Design review of a nanobody against the cellobiose-specific PTS IIB component

A helical glycine, with no side chain to cover its backbone, sits among methionines at the site the nanobody covers on its target, the cellobiose-specific IIB component of the PTS system. All structures and binding effects described here are computed, and none has been measured.

Target sequence: MIKIMLACSAGMSTSLLVTKMEDAAKENGIEAKIWAISEVNLKNEIENCDVLLLGPQVRYVLGKATEMAKPYNIPVEVINMMDYGRCNGKAVLDRAVELNSSK

Starting nanobody: EVQLVESGGGLVQPGRSLTLSCAASGFTYRTLSMGWYRQAPGKQRELVALIIDDLIDYADSVKGRFTISRDNAKNSIYLQMNSLRPEDTALYYCAKEYIAKTGGKPVLIEYWGQGTQVTVSS

Numbering runs sequentially along each chain, without an antibody scheme. In the starting design, which is the first lead, binder Ser33 hydrogen-bonds to the backbone of that glycine, target Gly85. CDR2 lies over target Pro56, Gln57, Met81 and Met82, while CDR3 meets a helix bearing Met12, Ser13 and Leu16.

The first variant changes CDR2 with Leu55 to Gly, Ile56 to Leu and Asp57 to Arg. Leu55 rests on target Pro56, Gln57 and Met81, Asp57 lies against Met81, and Ile56 grazes it. Predicted binding is far weaker. No reliable pose emerges, and although losing the leucine's nonpolar surface is a plausible cause, the charge reversal could also contribute.

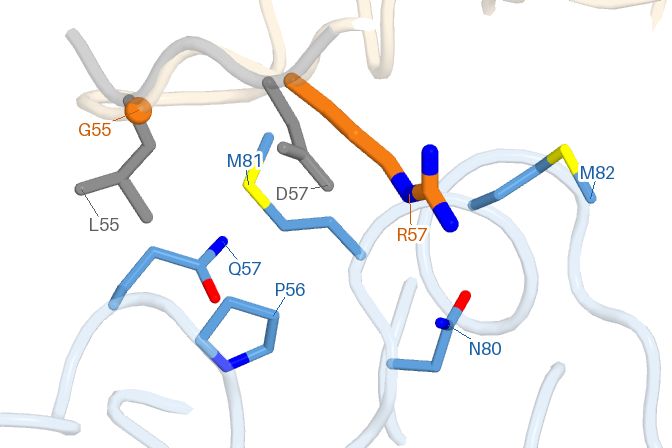
Asp57 to Arg and Leu55 to Gly are overlaid on the earlier pose, with old side chains gray, new ones orange, and target Pro56, Gln57, Met81 and Met82 blue. Dashes in these pictures mark polar contacts in a single prediction; only those that persist from model to model count as bonds in the text.

The next variant combines Leu32 to Phe in CDR1, Leu50 to Asn in CDR2 and Ile99 to Leu in CDR3. The original residues touch target Gly85, Met82 and the Met12 helix, respectively. Predicted affinity falls sharply. The complex cannot be modelled with confidence, so no one mutation can be blamed.

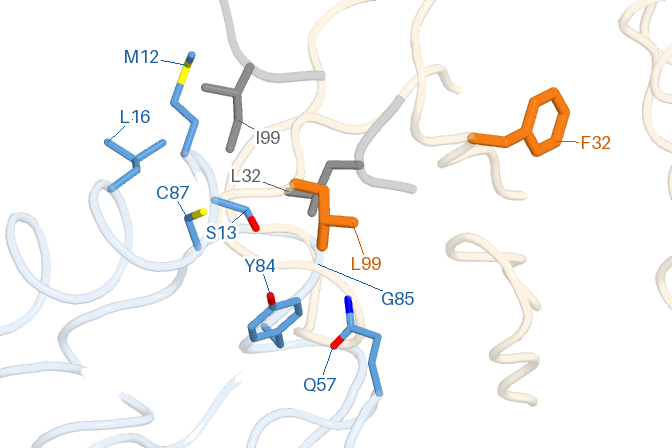
Ile99 to Leu and Leu32 to Phe are overlaid on the earlier pose near target Met12, Leu16 and Gly85.

Glu97 to Tyr alters a CDR3 residue with no stable target contact. The mutation is predicted to strengthen binding greatly, and the variant becomes the current lead. Tyr97 lies against target Arg86 and hydrogen-bonds to it, while binder Ser33, Ile52 and Leu108 gain packing with target Gly85, Tyr84 and Cys87, respectively. The ring probably gives the arginine a broad surface that glutamate lacks despite its complementary charge.

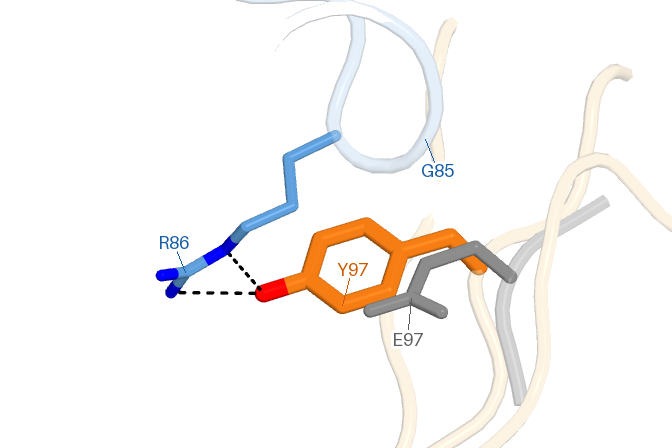
Glu97 to Tyr is shown with target Gly85 and Arg86.

Tyr97 to Trp enlarges the ring that meets target Arg86. This variant underperforms in silico by a wide margin. Tryptophan still contacts the arginine and bonds to the Gly85 backbone, and binder Tyr37 and Glu110 gain polar contacts with Arg86. However, binder Leu32 and Ser33 both lose hold of Gly85, suggesting that the larger ring displaces CDR1 at a cost the new bonds do not repay.

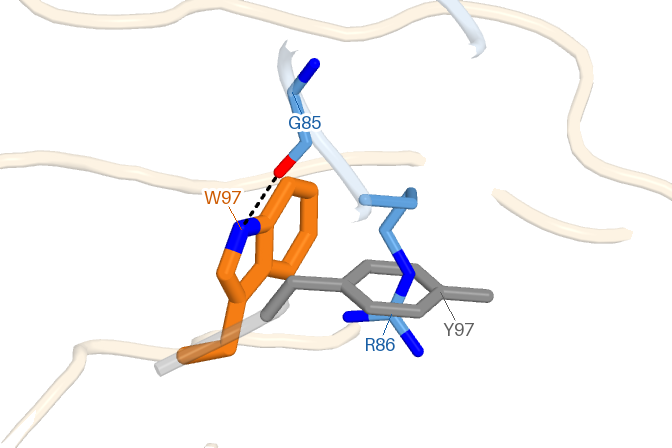
Tyr97 to Trp is shown with target Gly85 and Arg86.

Leu32 to Val, Leu55 to Phe and Tyr97 to Arg come together next. In the current lead, these positions meet target Tyr84 and Gly85, the patch around Pro56, and Arg86, respectively. The predicted effect is strongly negative, with no dependable pose. Repulsion between the two arginines is one possible reason.

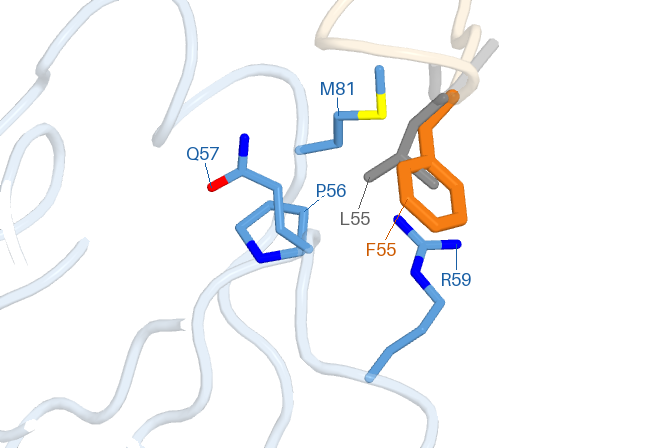
Leu55 to Phe appears beside target Pro56, Gln57, Arg59 and Met81.

Tyr97 to Ile exchanges the ring against target Arg86 for a branched aliphatic side chain. Predicted binding is weaker. Isoleucine keeps the packing without the hydrogen bond, so nonpolar bulk seems to supply only part of what tyrosine offers.

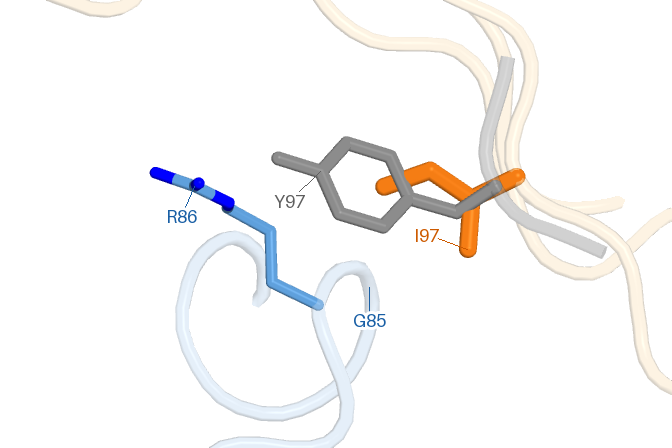
Tyr97 to Ile appears beside target Gly85 and Arg86.

Another variant carries Ile52 to His, Tyr97 to Leu and Val107 to Tyr. Ile52 in CDR2 covers target Met81, Tyr84 and Gly85, Tyr97 engages Arg86, and Val107 in CDR3 brushes Leu16. Predicted affinity drops steeply, and the binder's placement is uncertain. Polar histidine may suit that largely nonpolar patch poorly, though its effect is not isolated.

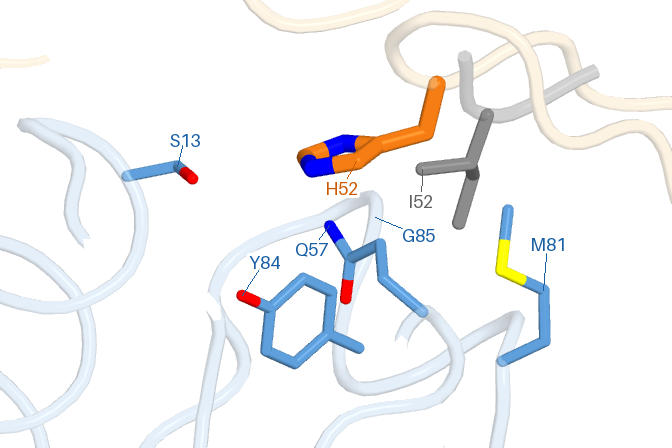
Ile52 to His is drawn among target Gln57, Met81, Tyr84 and Gly85.

Ser33 to Asn lengthens the CDR1 residue bonded to the backbone of target Gly85. This single mutation is predicted to weaken binding severely. There is no trustworthy pose to inspect, but so close an approach to the backbone probably leaves little room for an amide.

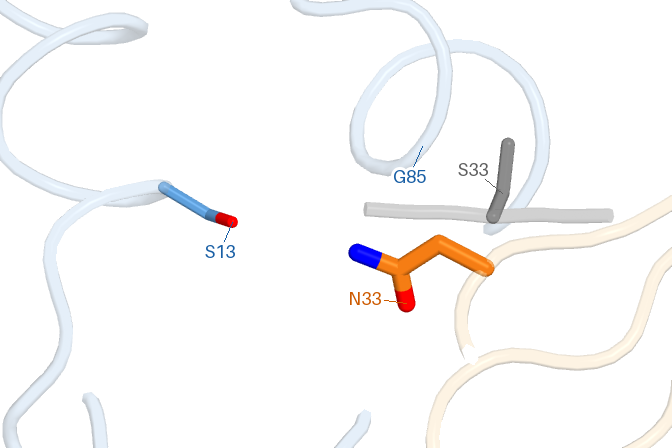
Ser33 to Asn is drawn with target Ser13 and Gly85.

Pro106 to Leu changes a CDR3 residue resting on target Met12. Predicted affinity rises, and Leu106 joins Tyr97 in the current lead. The leucine reaches target Leu16 as well as Met12, and binder Arg30 replaces Lys101 against Met12. A longer nonpolar side chain likely covers this hydrophobic helix face more fully.

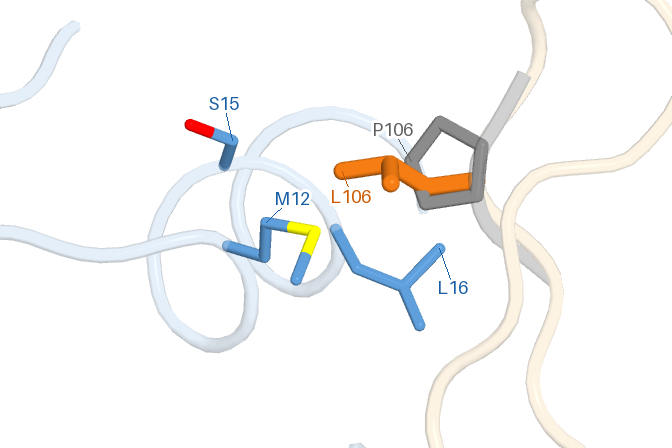
Pro106 to Leu is shown with target Met12, Ser15 and Leu16.

Tyr97 to Lys puts a positive charge where the ring meets target Arg86. Predicted binding is much weaker. Lysine only skims Gly85 and Arg86, and binder Leu32 comes away from target Tyr84 and Gly85. Like charges and the missing ring are both likely contributors.

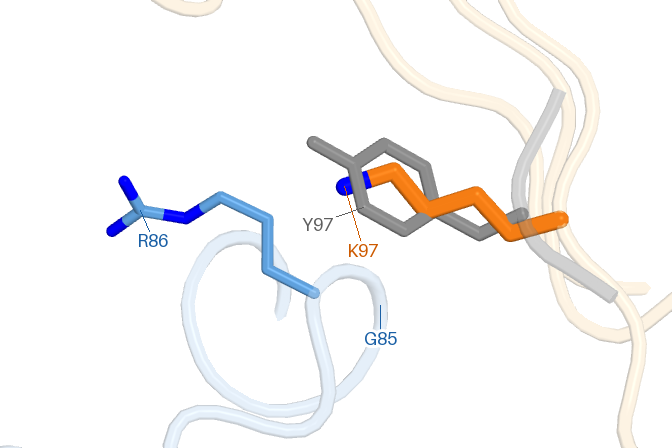
Tyr97 to Lys is shown with target Gly85 and Arg86.

Ile56 to Thr places a smaller, more polar residue at a CDR2 position that hardly reaches target Met81. The variant underperforms in silico. Threonine's own contact is equally faint, but binder Leu50 shifts from target Met81 to Met82, Leu47 gains target Arg86, and Leu32 and Ile52 lose target Tyr84. The cost may therefore be indirect.

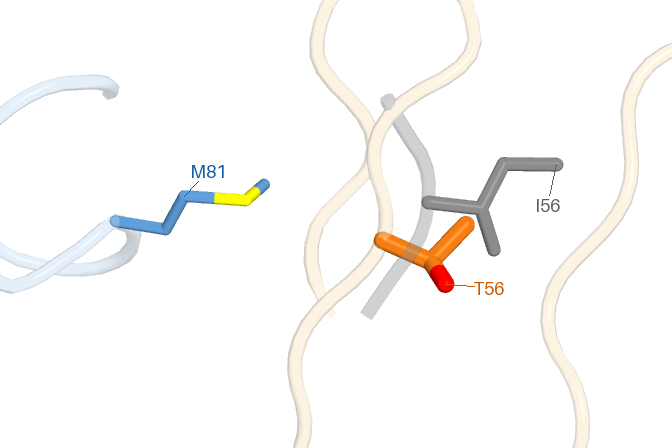
Ile56 to Thr appears beside target Met81.

Leu32 to Tyr, Leu55 to Val and Tyr97 to Phe alter the residues facing target Tyr84 and Gly85, the Pro56 patch, and Arg86. Predicted affinity falls a long way. Tyr32 adds target Ser13 and a hydrogen bond to the Tyr84 backbone, but Val55 no longer reaches Pro56, Phe97 meets Arg86 without a hydrogen bond, and binder Ser33 loses its packing against Gly85. Any of these losses could outweigh the gains, which include a salt bridge from binder Glu110 to Arg86.

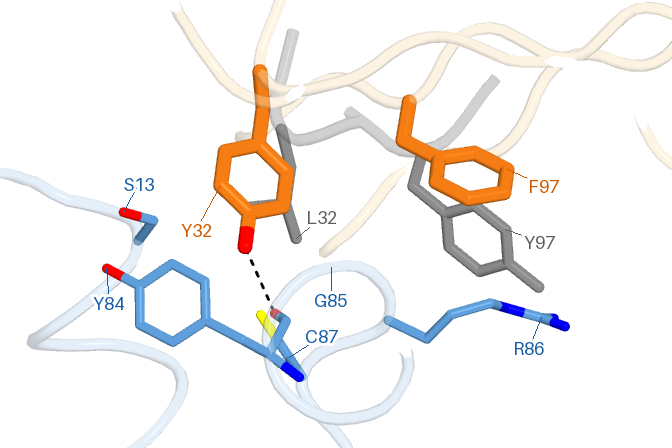
Leu32 to Tyr and Tyr97 to Phe are drawn with target Ser13, Tyr84, Gly85 and Arg86.

Leu50 to Lys, Leu55 to Phe and Tyr97 to Gln replace side chains touching target Met81, the Pro56 patch and Arg86. Together they are predicted to weaken binding greatly, and no convincing pose results. A charge against methionine could be costly, but the three effects cannot be separated.

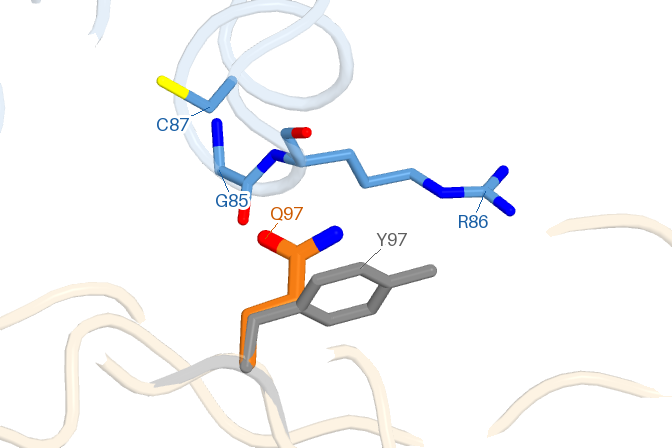
Tyr97 to Gln is overlaid on the earlier pose near target Gly85, Arg86 and Cys87.

The next variant joins Ile52 to Met, Ile56 to Thr and Tyr98 to Asp. Ile52 sits on target Met81, Tyr84 and Gly85, Ile56 grazes Met81, and Tyr98 in CDR3 has no lasting contact. The predicted effect is positive, and all three enter the current lead. Met52 spans target Pro56, Gln57, Met81 and Tyr84, while Thr56 and Asp98 stay peripheral. Binder Leu47 and Leu50 gain packing, although Asp53 and Tyr97 lose their hydrogen bonds to target Gln57 and Arg86. Methionine's flexible reach is a plausible explanation, since Thr56 alone is unfavorable, but a contribution from Asp98 cannot be excluded.

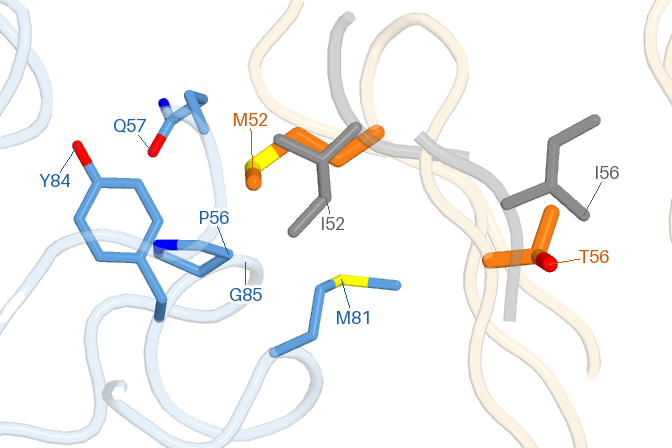
Ile52 to Met and Ile56 to Thr are shown with target Pro56, Gln57, Met81 and Tyr84.

Asp57 to Tyr and Tyr58 to Ile in CDR2 are tried with Leu108 to Phe in CDR3. Asp57 lies against target Met81 and Met82, Tyr58 brushes Met82, and Leu108 contacts Leu16 and Cys87. Predicted binding is weaker. Phe108 adds target Arg86, but Tyr57 gives up Met81, Ile58 makes no steady contact, and binder Leu47 and Met52 lose Arg86 and Pro56, respectively. The new rings may disturb neighboring packing.

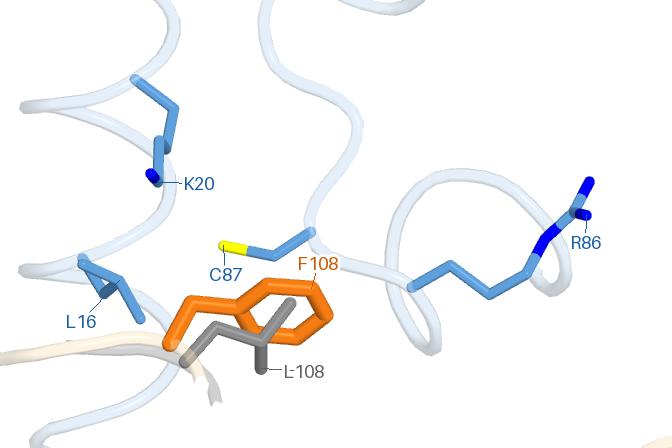
Leu108 to Phe is drawn among target Leu16, Lys20, Arg86 and Cys87.

Val107 to Leu extends a CDR3 residue that only just reaches target Leu16. Predicted affinity is essentially unchanged, and the current lead keeps valine. Leucine makes the same glancing contact, so the added carbon apparently finds little to cover.

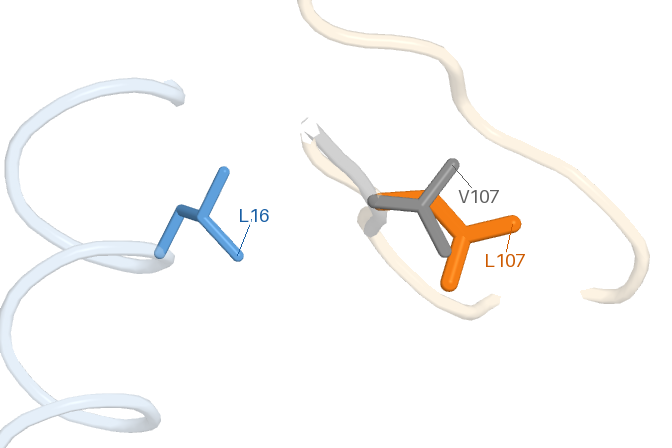
Val107 to Leu appears beside target Leu16.

The best design overall carries Ile52 to Met, Ile56 to Thr, Glu97 to Tyr, Tyr98 to Asp and Pro106 to Leu. Its predicted binding is far stronger than the starting design's, and its interface is modelled with confidence.

Final nanobody: EVQLVESGGGLVQPGRSLTLSCAASGFTYRTLSMGWYRQAPGKQRELVALIMDDLTDYADSVKGRFTISRDNAKNSIYLQMNSLRPEDTALYYCAKYDIAKTGGKLVLIEYWGQGTQVTVSS

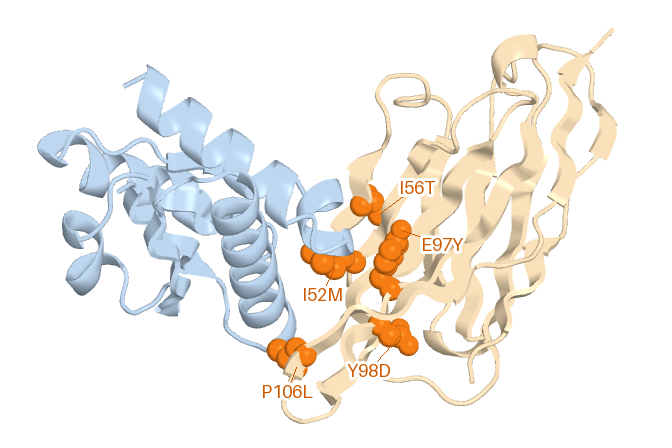
The final complex shows the target in pale blue and the binder in pale orange, with side chains that differ from the start as orange spheres.

The predictions favor a largely nonpolar interface around a close approach to target Gly85, with a small serine at binder position 33 bonding to its backbone and Leu32 alongside. Against target Arg86 they favor tyrosine at 97, whose shape may matter more than its hydrogen bond, since the final design lacks that bond. Binder Leu47, Leu50, Met52 and Leu55 supply hydrophobic cover from target Met81 and Met82 across to Pro56 and Gln57, with Asp57 beside the methionines, though none of these positions is tested alone. Aliphatic Ile99, Leu106 and Leu108 cover the target's Met12 and Leu16 helix, with direct support for leucine at 106.

The predictions disfavor asparagine at binder position 33 and tryptophan, lysine, glutamate or, less severely, isoleucine at 97. Combinations that shorten Leu55 or put polar residues at 50 or 52 also fare poorly. Extra hydrogen bonds and salt bridges do not appear worth having when they come with a looser CDR1 fit against target Gly85.